# Replacements in a nanobody against a MazF toxin

The target was MazF (transcriptional modulator of MazE/toxin) from the Patescibacteria group.

Target sequence: MFYKIILIDFAFAESNNSKLRPALTLTKPSKQFGDLIVAAITSNILRKPQPGDVRIEKDDQDFVKTGLKTSSIIRLNKLVTIHVSRVKNELGVLPQKYHMNIHKGIKAVLSLS

Starting nanobody, numbered sequentially rather than by an antibody scheme: QVKLEESGGGSVQAGGSLRLSCAASGHIGRISEVGWFRQVPGKEREGVARINNVFKYIWYADSVRDRFTISQDNAKNTVYLQMNSLKLEDTAIYYCTLDIVRMGGEYTYYYVWGQGTQVTVSS

All structures and binding changes described here were computed predictions, and none was measured.

## I31->V + F55->W + Y110->H

Binder F55, in CDR2, lay against target K4, P29, L36, V84 and V87, while binder I31 (CDR1) and Y110 (CDR3) had no lasting contacts. Predicted affinity fell sharply relative to the start, which remained the working design. The mutant could not be placed reliably. Tryptophan may have been too bulky for this largely nonpolar patch, although that replacement was not isolated.

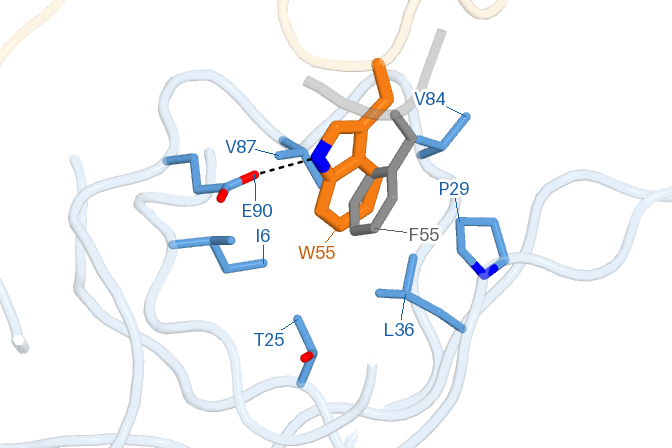
F55->W near target P29, L36, V84 and V87, with the old side chain gray, the new one orange and target residues blue. In every panel, a dashed line is a polar contact in that particular model; the text counts only contacts that most of the models share.

## V54->L + Y57->D

In CDR2, V54 touched target V87 and N89. Binder Y57 rested on target K31, G34 and V84 and hydrogen-bonded to the backbone of the first two. Modelled affinity was severely compromised, and no dependable pose emerged. A short, charged aspartate probably could not cover the surface beneath the ring, and leucine may have added crowding.

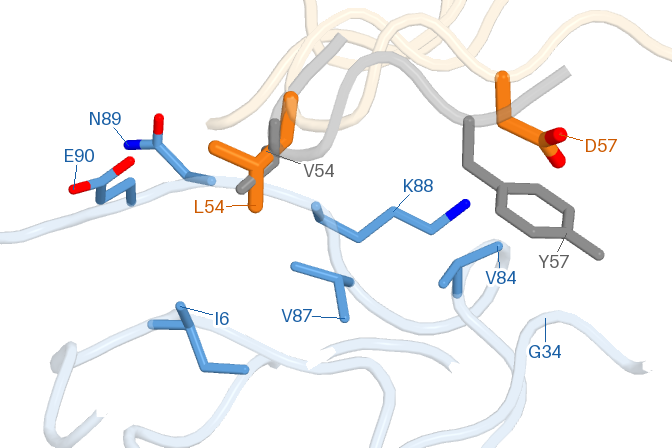
Y57->D and V54->L near target G34, V84, V87 and N89.

## E33->T + Y110->S

E33, in CDR1, leaned on target S85, while binder Y110 had no regular partner. After these replacements, the binder was expected to bind about as before, and neither was kept. T33 grazed target V87 and S110 met target N16. Binder W59 also reached target H83 and S85, and binder Y57 bonded to the backbone of target S30. Neither original side chain seemed essential.

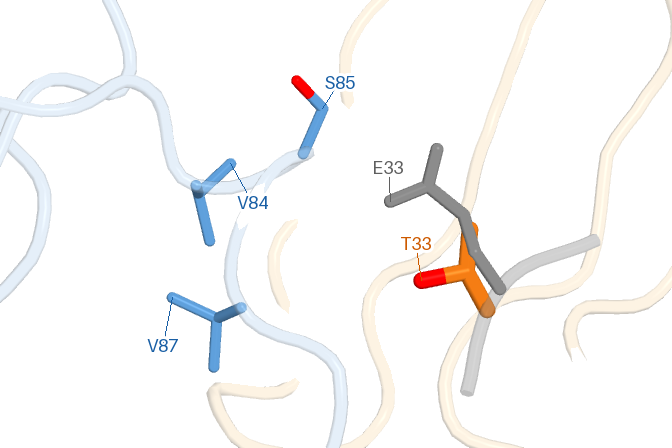
E33->T near target V84, S85 and V87.

## F55->I + Y57->T + V101->W

Binder F55 and Y57 covered the patch around target V84, and V101, in CDR3, contacted target L20, K88 and N89. Predicted binding trailed far behind that of the working design, with no trustworthy pose. Losing both rings or forcing tryptophan into a valine's space could each have been responsible.

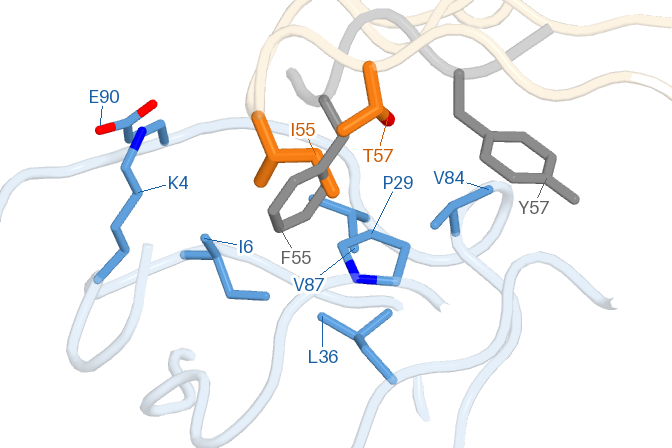
F55->I and Y57->T near target P29, L36, V84 and V87.

## S32->Y + Y109->Q + Y110->Q

S32, in CDR1, touched target K88. In CDR3, Y109, unlike its neighbour Y110, was well engaged: it lay against target D9, S18, L20 and K88, hydrogen-bonding to D9 and, backbone to backbone, to S18. Computed target engagement was greatly reduced, and the pose was uncertain. Glutamine plausibly lacked the ring's broad packing surface, though tyrosine at binder position 32 might also have clashed.

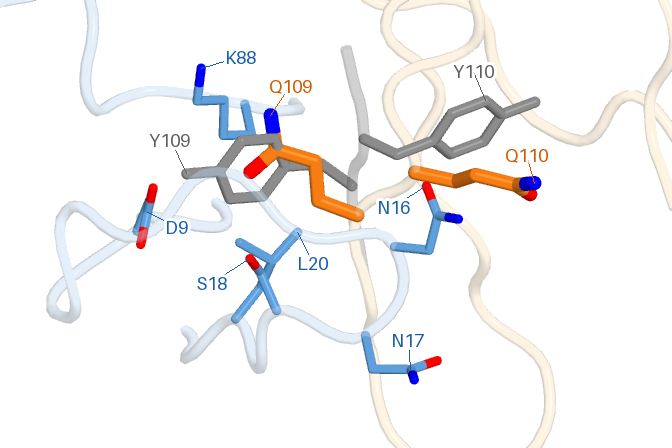
Y109->Q and Y110->Q near target D9, N16, S18, L20 and K88.

## S32->N + G104->E + Y109->H

Binder S32 and Y109 both contacted target K88, while G104, in CDR3, only brushed target K69. Predicted affinity dropped far below that of the working design, leaving no credible pose. Histidine may have been too short to reach target D9, or losing glycine may have restricted the loop's turn.

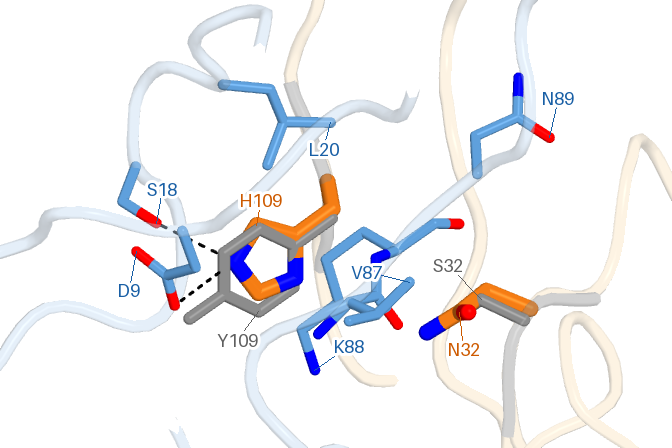
Y109->H and S32->N near target D9, S18, L20 and K88.

## V54->T + Y57->V

Binder V54 sat against target V87 and N89, and binder Y57 bonded to the target loop carrying K31 and G34. Expected affinity was heavily impaired, and the binding geometry was unresolved. Valine had neither tyrosine's reach nor its hydroxyl, a likely cost, although threonine could have contributed.

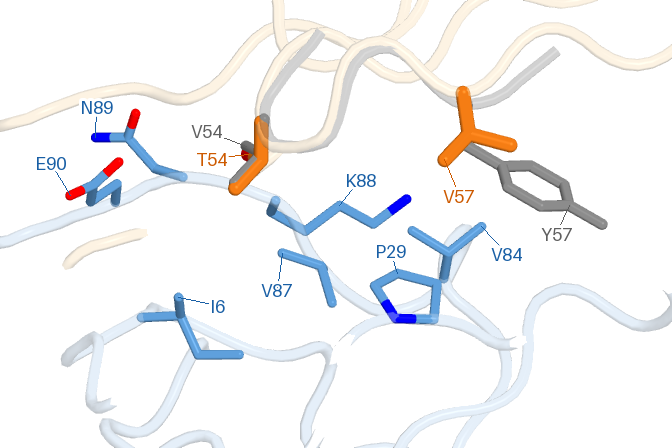
Y57->V and V54->T near target P29, V84, V87 and N89.

## V54->T + M103->I

Binder V54 contacted target V87 and N89, while M103, in CDR3, skimmed target L7, N89 and L91. The mutant was predicted to bind much more loosely and had no reliable pose, even with binder Y57 intact. Threonine may have buried an unpaired hydroxyl, or isoleucine's branching next to the backbone may have strained CDR3.

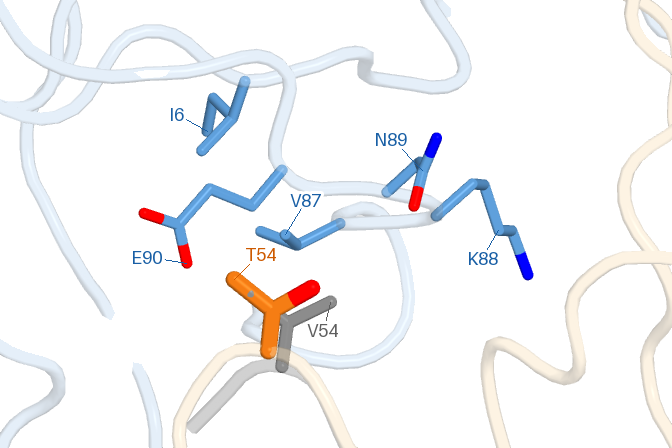
V54->T near target I6, V87, K88 and N89.

## R30->Q + Y57->F + Y107->F

R30, in CDR1, hydrogen-bonded to target N89, and binder Y57 to target K31 and G34. Y107, in CDR3, nestled among target L7, L20, K69 and L91, pairing backbones with L20. Modelled binding fell short of the working design's.

Q30 kept the bond to target N89, and F107 kept the tyrosine's contacts. F57 still packed but made no hydrogen bonds, suggesting that the hydroxyl mattered there.

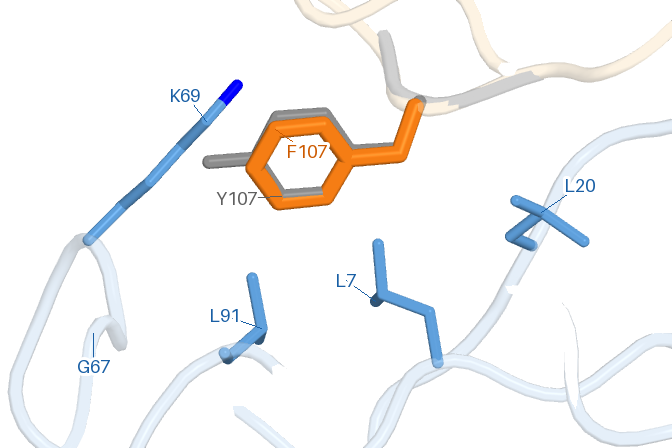
Y107->F near target L7, L20, K69 and L91.

## N52->V + Y57->F + Y110->L

N52, in CDR2, hydrogen-bonded to the backbone of target V84 and V87, as binder Y57 did to target K31 and G34. Binder Y110 lacked a steady partner. Predicted engagement was drastically reduced, with no convincing pose. Removing both sets of polar groups probably left the target backbone without partners in CDR2.

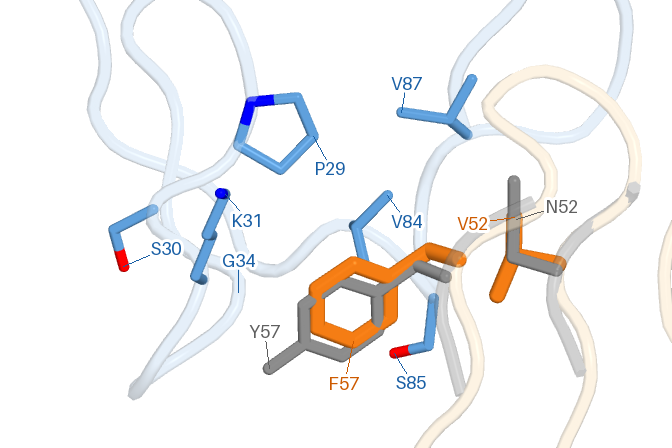
Y57->F and N52->V near target K31, G34, V84 and V87.

## N52->D + D99->T

Binder N52 held the backbone of target V84 and V87, and D99, in CDR3, formed a salt bridge with target K88. Computed affinity decreased relative to the working design. The binder adopted a different pose, with D52 paired to target K69 and T99 making no lasting contact. Aspartate, lacking asparagine's hydrogen-bond donor, may have been unable to hold the original site.

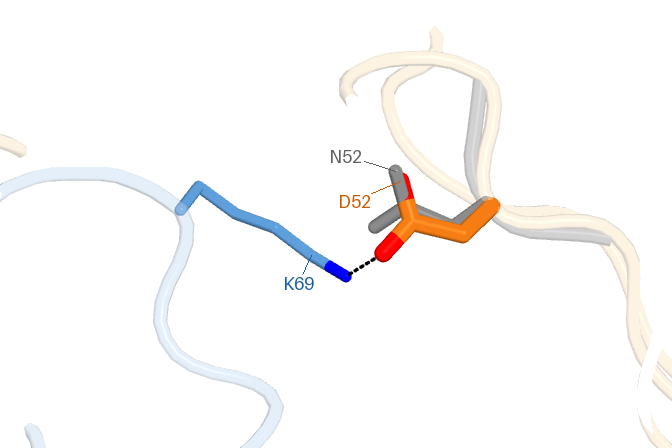
N52->D near target K69, with the old binder laid onto the new pose.

## F55->D + Y110->W

Binder F55 occupied the patch formed by target P29, L36, V84 and V87, whereas binder Y110 held no contact. Predicted affinity was badly compromised, and the mutant could not be positioned with confidence. Burying a carboxylate among nonpolar side chains would strip away its water with little return, the likeliest explanation.

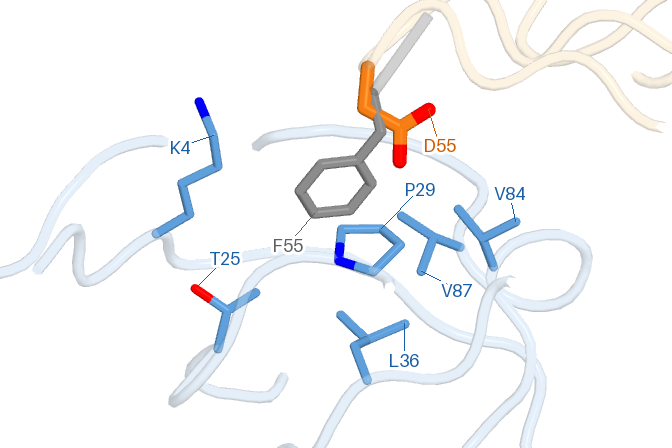
F55->D near target P29, L36, V84 and V87, with the mutant laid onto the earlier design's pose.

## N52->V + Y107->F

Binder N52 bonded to target V84 and V87, and binder Y107 paired backbones with target L20. After these replacements, the binder was expected to bind more loosely. V52 still touched target V84 but made no hydrogen bonds, and F107 kept its packing but lost the backbone pairing. Binder E33 left target S85, and binder Y109 lost its backbone bond to target S18. The missing asparagine amide was a plausible cause.

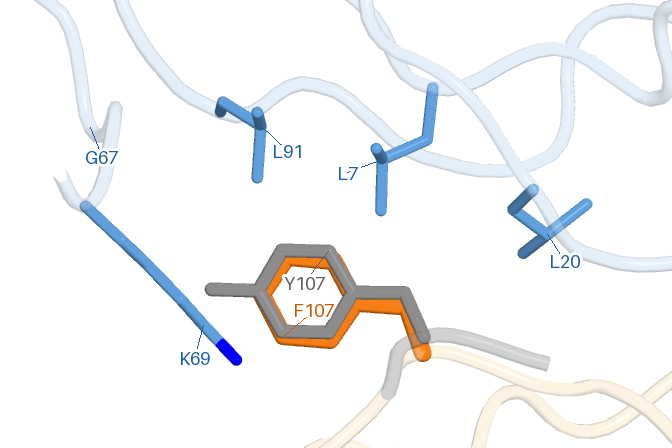
Y107->F near target L7, L20, K69 and L91.

## V101->T + Y109->L + Y111->D

Binder V101 and Y109 shared target L20 and K88, the tyrosine also bonding to target D9 and S18. Y111, also in CDR3, grazed target K88. Predicted binding lagged behind that of the working design.

Binder T101 and S32 gained hydrogen bonds to the backbone of target K88, while binder D111 found no partner. L109 retained only target L20 and K88, so the new bonds apparently did not repay the lost contacts.

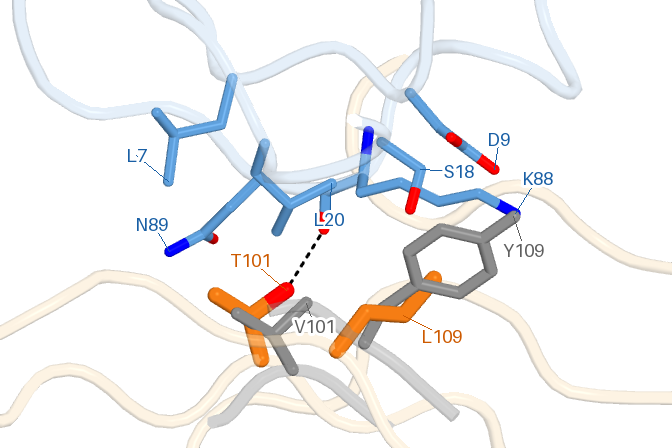
Y109->L and V101->T near target D9, S18, L20, K88 and N89.

## R30->N + Y57->R

Binder R30 hydrogen-bonded to target N89, and binder Y57 to target K31 and G34. Modelled engagement was reduced. N30 scarcely reached target N89, R57 bonded to the backbone of target S30 and K31, and binder E33 lost target S85. Asparagine was perhaps too short, and flexible arginine an imperfect substitute for a rigid ring.

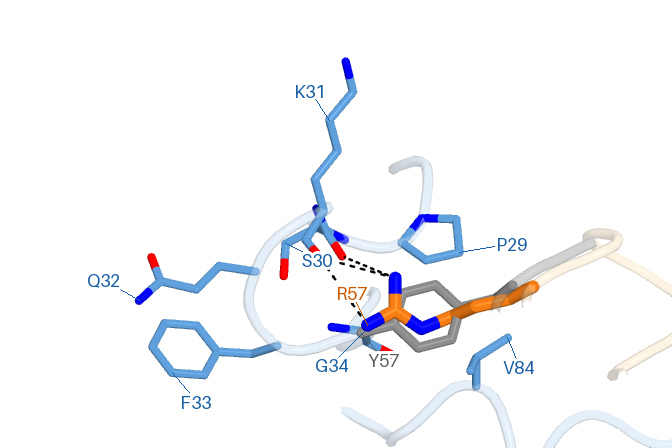
Y57->R near target S30, K31, G34 and V84.

## F55->L + Y110->Q

Binder F55 spanned target K4 and the adjoining nonpolar patch, while binder Y110 had no stable contact. Predicted affinity declined relative to the working design. L55 stayed on the patch but exchanged target K4 for F2. Binder V54 gained target E90, and binder Y109 lost its backbone bond to target S18. Leucine probably filled the site less completely than the flat ring.

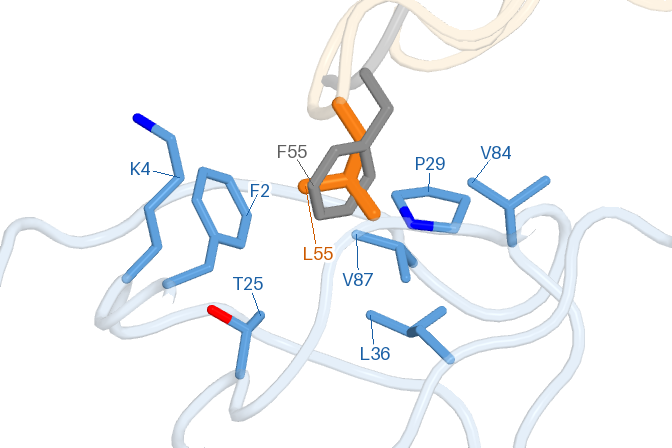
F55->L near target F2, K4, P29, L36, V84 and V87.

## D99->Q + R102->T

In CDR3, D99 formed the salt bridge to target K88, and R102 had no consistent contact. Predicted affinity improved, and this mutant became the working design.

Q99 both hydrogen-bonded to and lay against target K88, while binder T102 remained unengaged. Binder W59 gained target H83 and S85. Binder R30 lost its hydrogen bond, E33 its packing and Y109 its backbone bond. The longer, neutral glutamine may have met the lysine at a lower cost in shed water, but the two replacements were not tested separately.

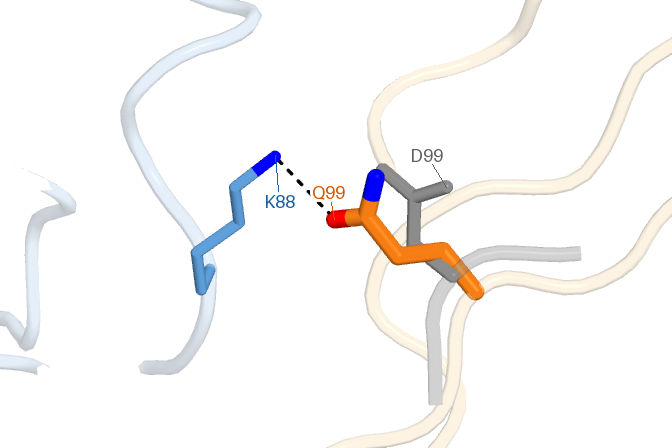
D99->Q beside target K88.

## R50->L + W59->Y

In CDR2, R50 brushed target S85, and W59 now rested on target H83, V84 and S85. The mutant was expected to bind much like the new working design and was not carried forward. L50 made no steady contact, Y59 kept the tryptophan's partners, and binder Y57 added contacts with target P29 and S30. The smaller ring seemed sufficient here.

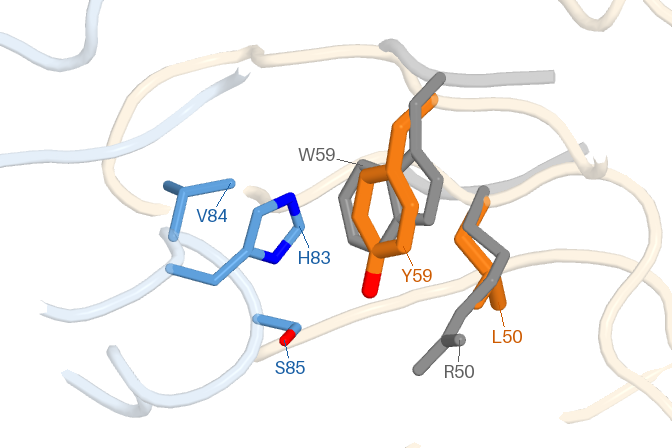
W59->Y and R50->L near target H83, V84 and S85.

## I31->V + M103->L + Y111->T

Binder I31 and Y111 had no lasting contacts in the working design, and binder M103 skimmed target L7, N89 and L91. Predicted binding surpassed that of the working design, and all three replacements were kept.

V31 and T111 remained unengaged, while L103 lightly touched target L7, K69 and N89. Binder R30 regained its bond to target N89, but binder Y57 lost packing with target K31, and binder W59 with target H83 and S85. These contacts did not clearly explain the gain.

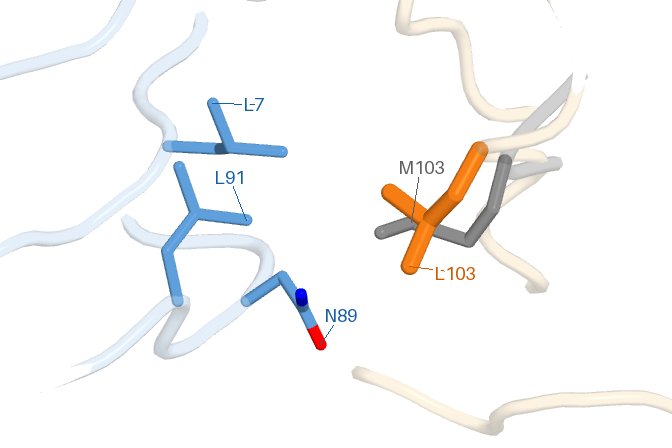
M103->L near target L7, N89 and L91.

## The final design and what the target favored

The best design carried I31->V + D99->Q + R102->T + M103->L + Y111->T. Its predicted binding was far better than that of the start, although confidence in the modelled interface was only moderate.

Final sequence: QVKLEESGGGSVQAGGSLRLSCAASGHIGRVSEVGWFRQVPGKEREGVARINNVFKYIWYADSVRDRFTISQDNAKNTVYLQMNSLKLEDTAIYYCTLQIVTLGGEYTYYTVWGQGTQVTVSS

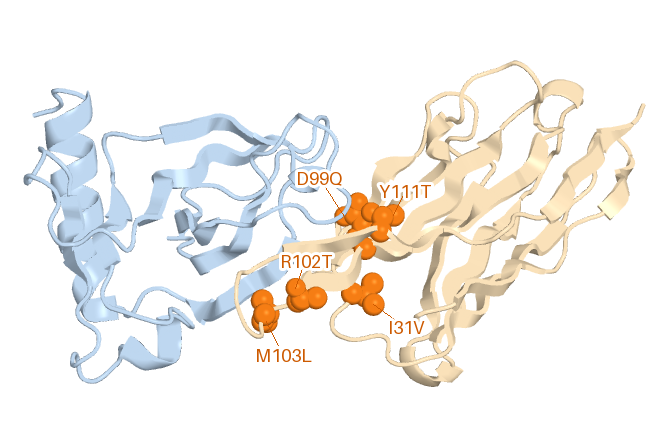
The whole final complex, with the target pale blue, the binder pale orange and side chains that differ from the start as orange spheres.

In the binder's CDR2, the predictions favored N52 to hydrogen-bond with the backbone of target V84 and V87, and a small nonpolar V54 beside it. They also favored binder F55 on the hydrophobic patch around target P29 and L36, and binder Y57, with both ring and hydroxyl, against the target's K31 to G34 loop.

In CDR3, they favored a compact V101 by target K88 and N89, an aromatic Y107 on target L7, L20 and L91, and Y109 reaching target D9. The best design also retained binder E106 in a salt bridge with target K19, and binder R30 bonded to target N89. Target K88 did not require an acidic partner, since glutamine served at binder position 99.

Apart from that glutamine, the retained replacements lay at positions with little or no direct contact. Because replacements always came in groups, preferences at single positions remained inferences. With that caution, the predictions argued against shrinking or charging binder F55, Y57 and Y109, enlarging F55 or V101, and removing the hydrogen-bond donors of N52 and Y57.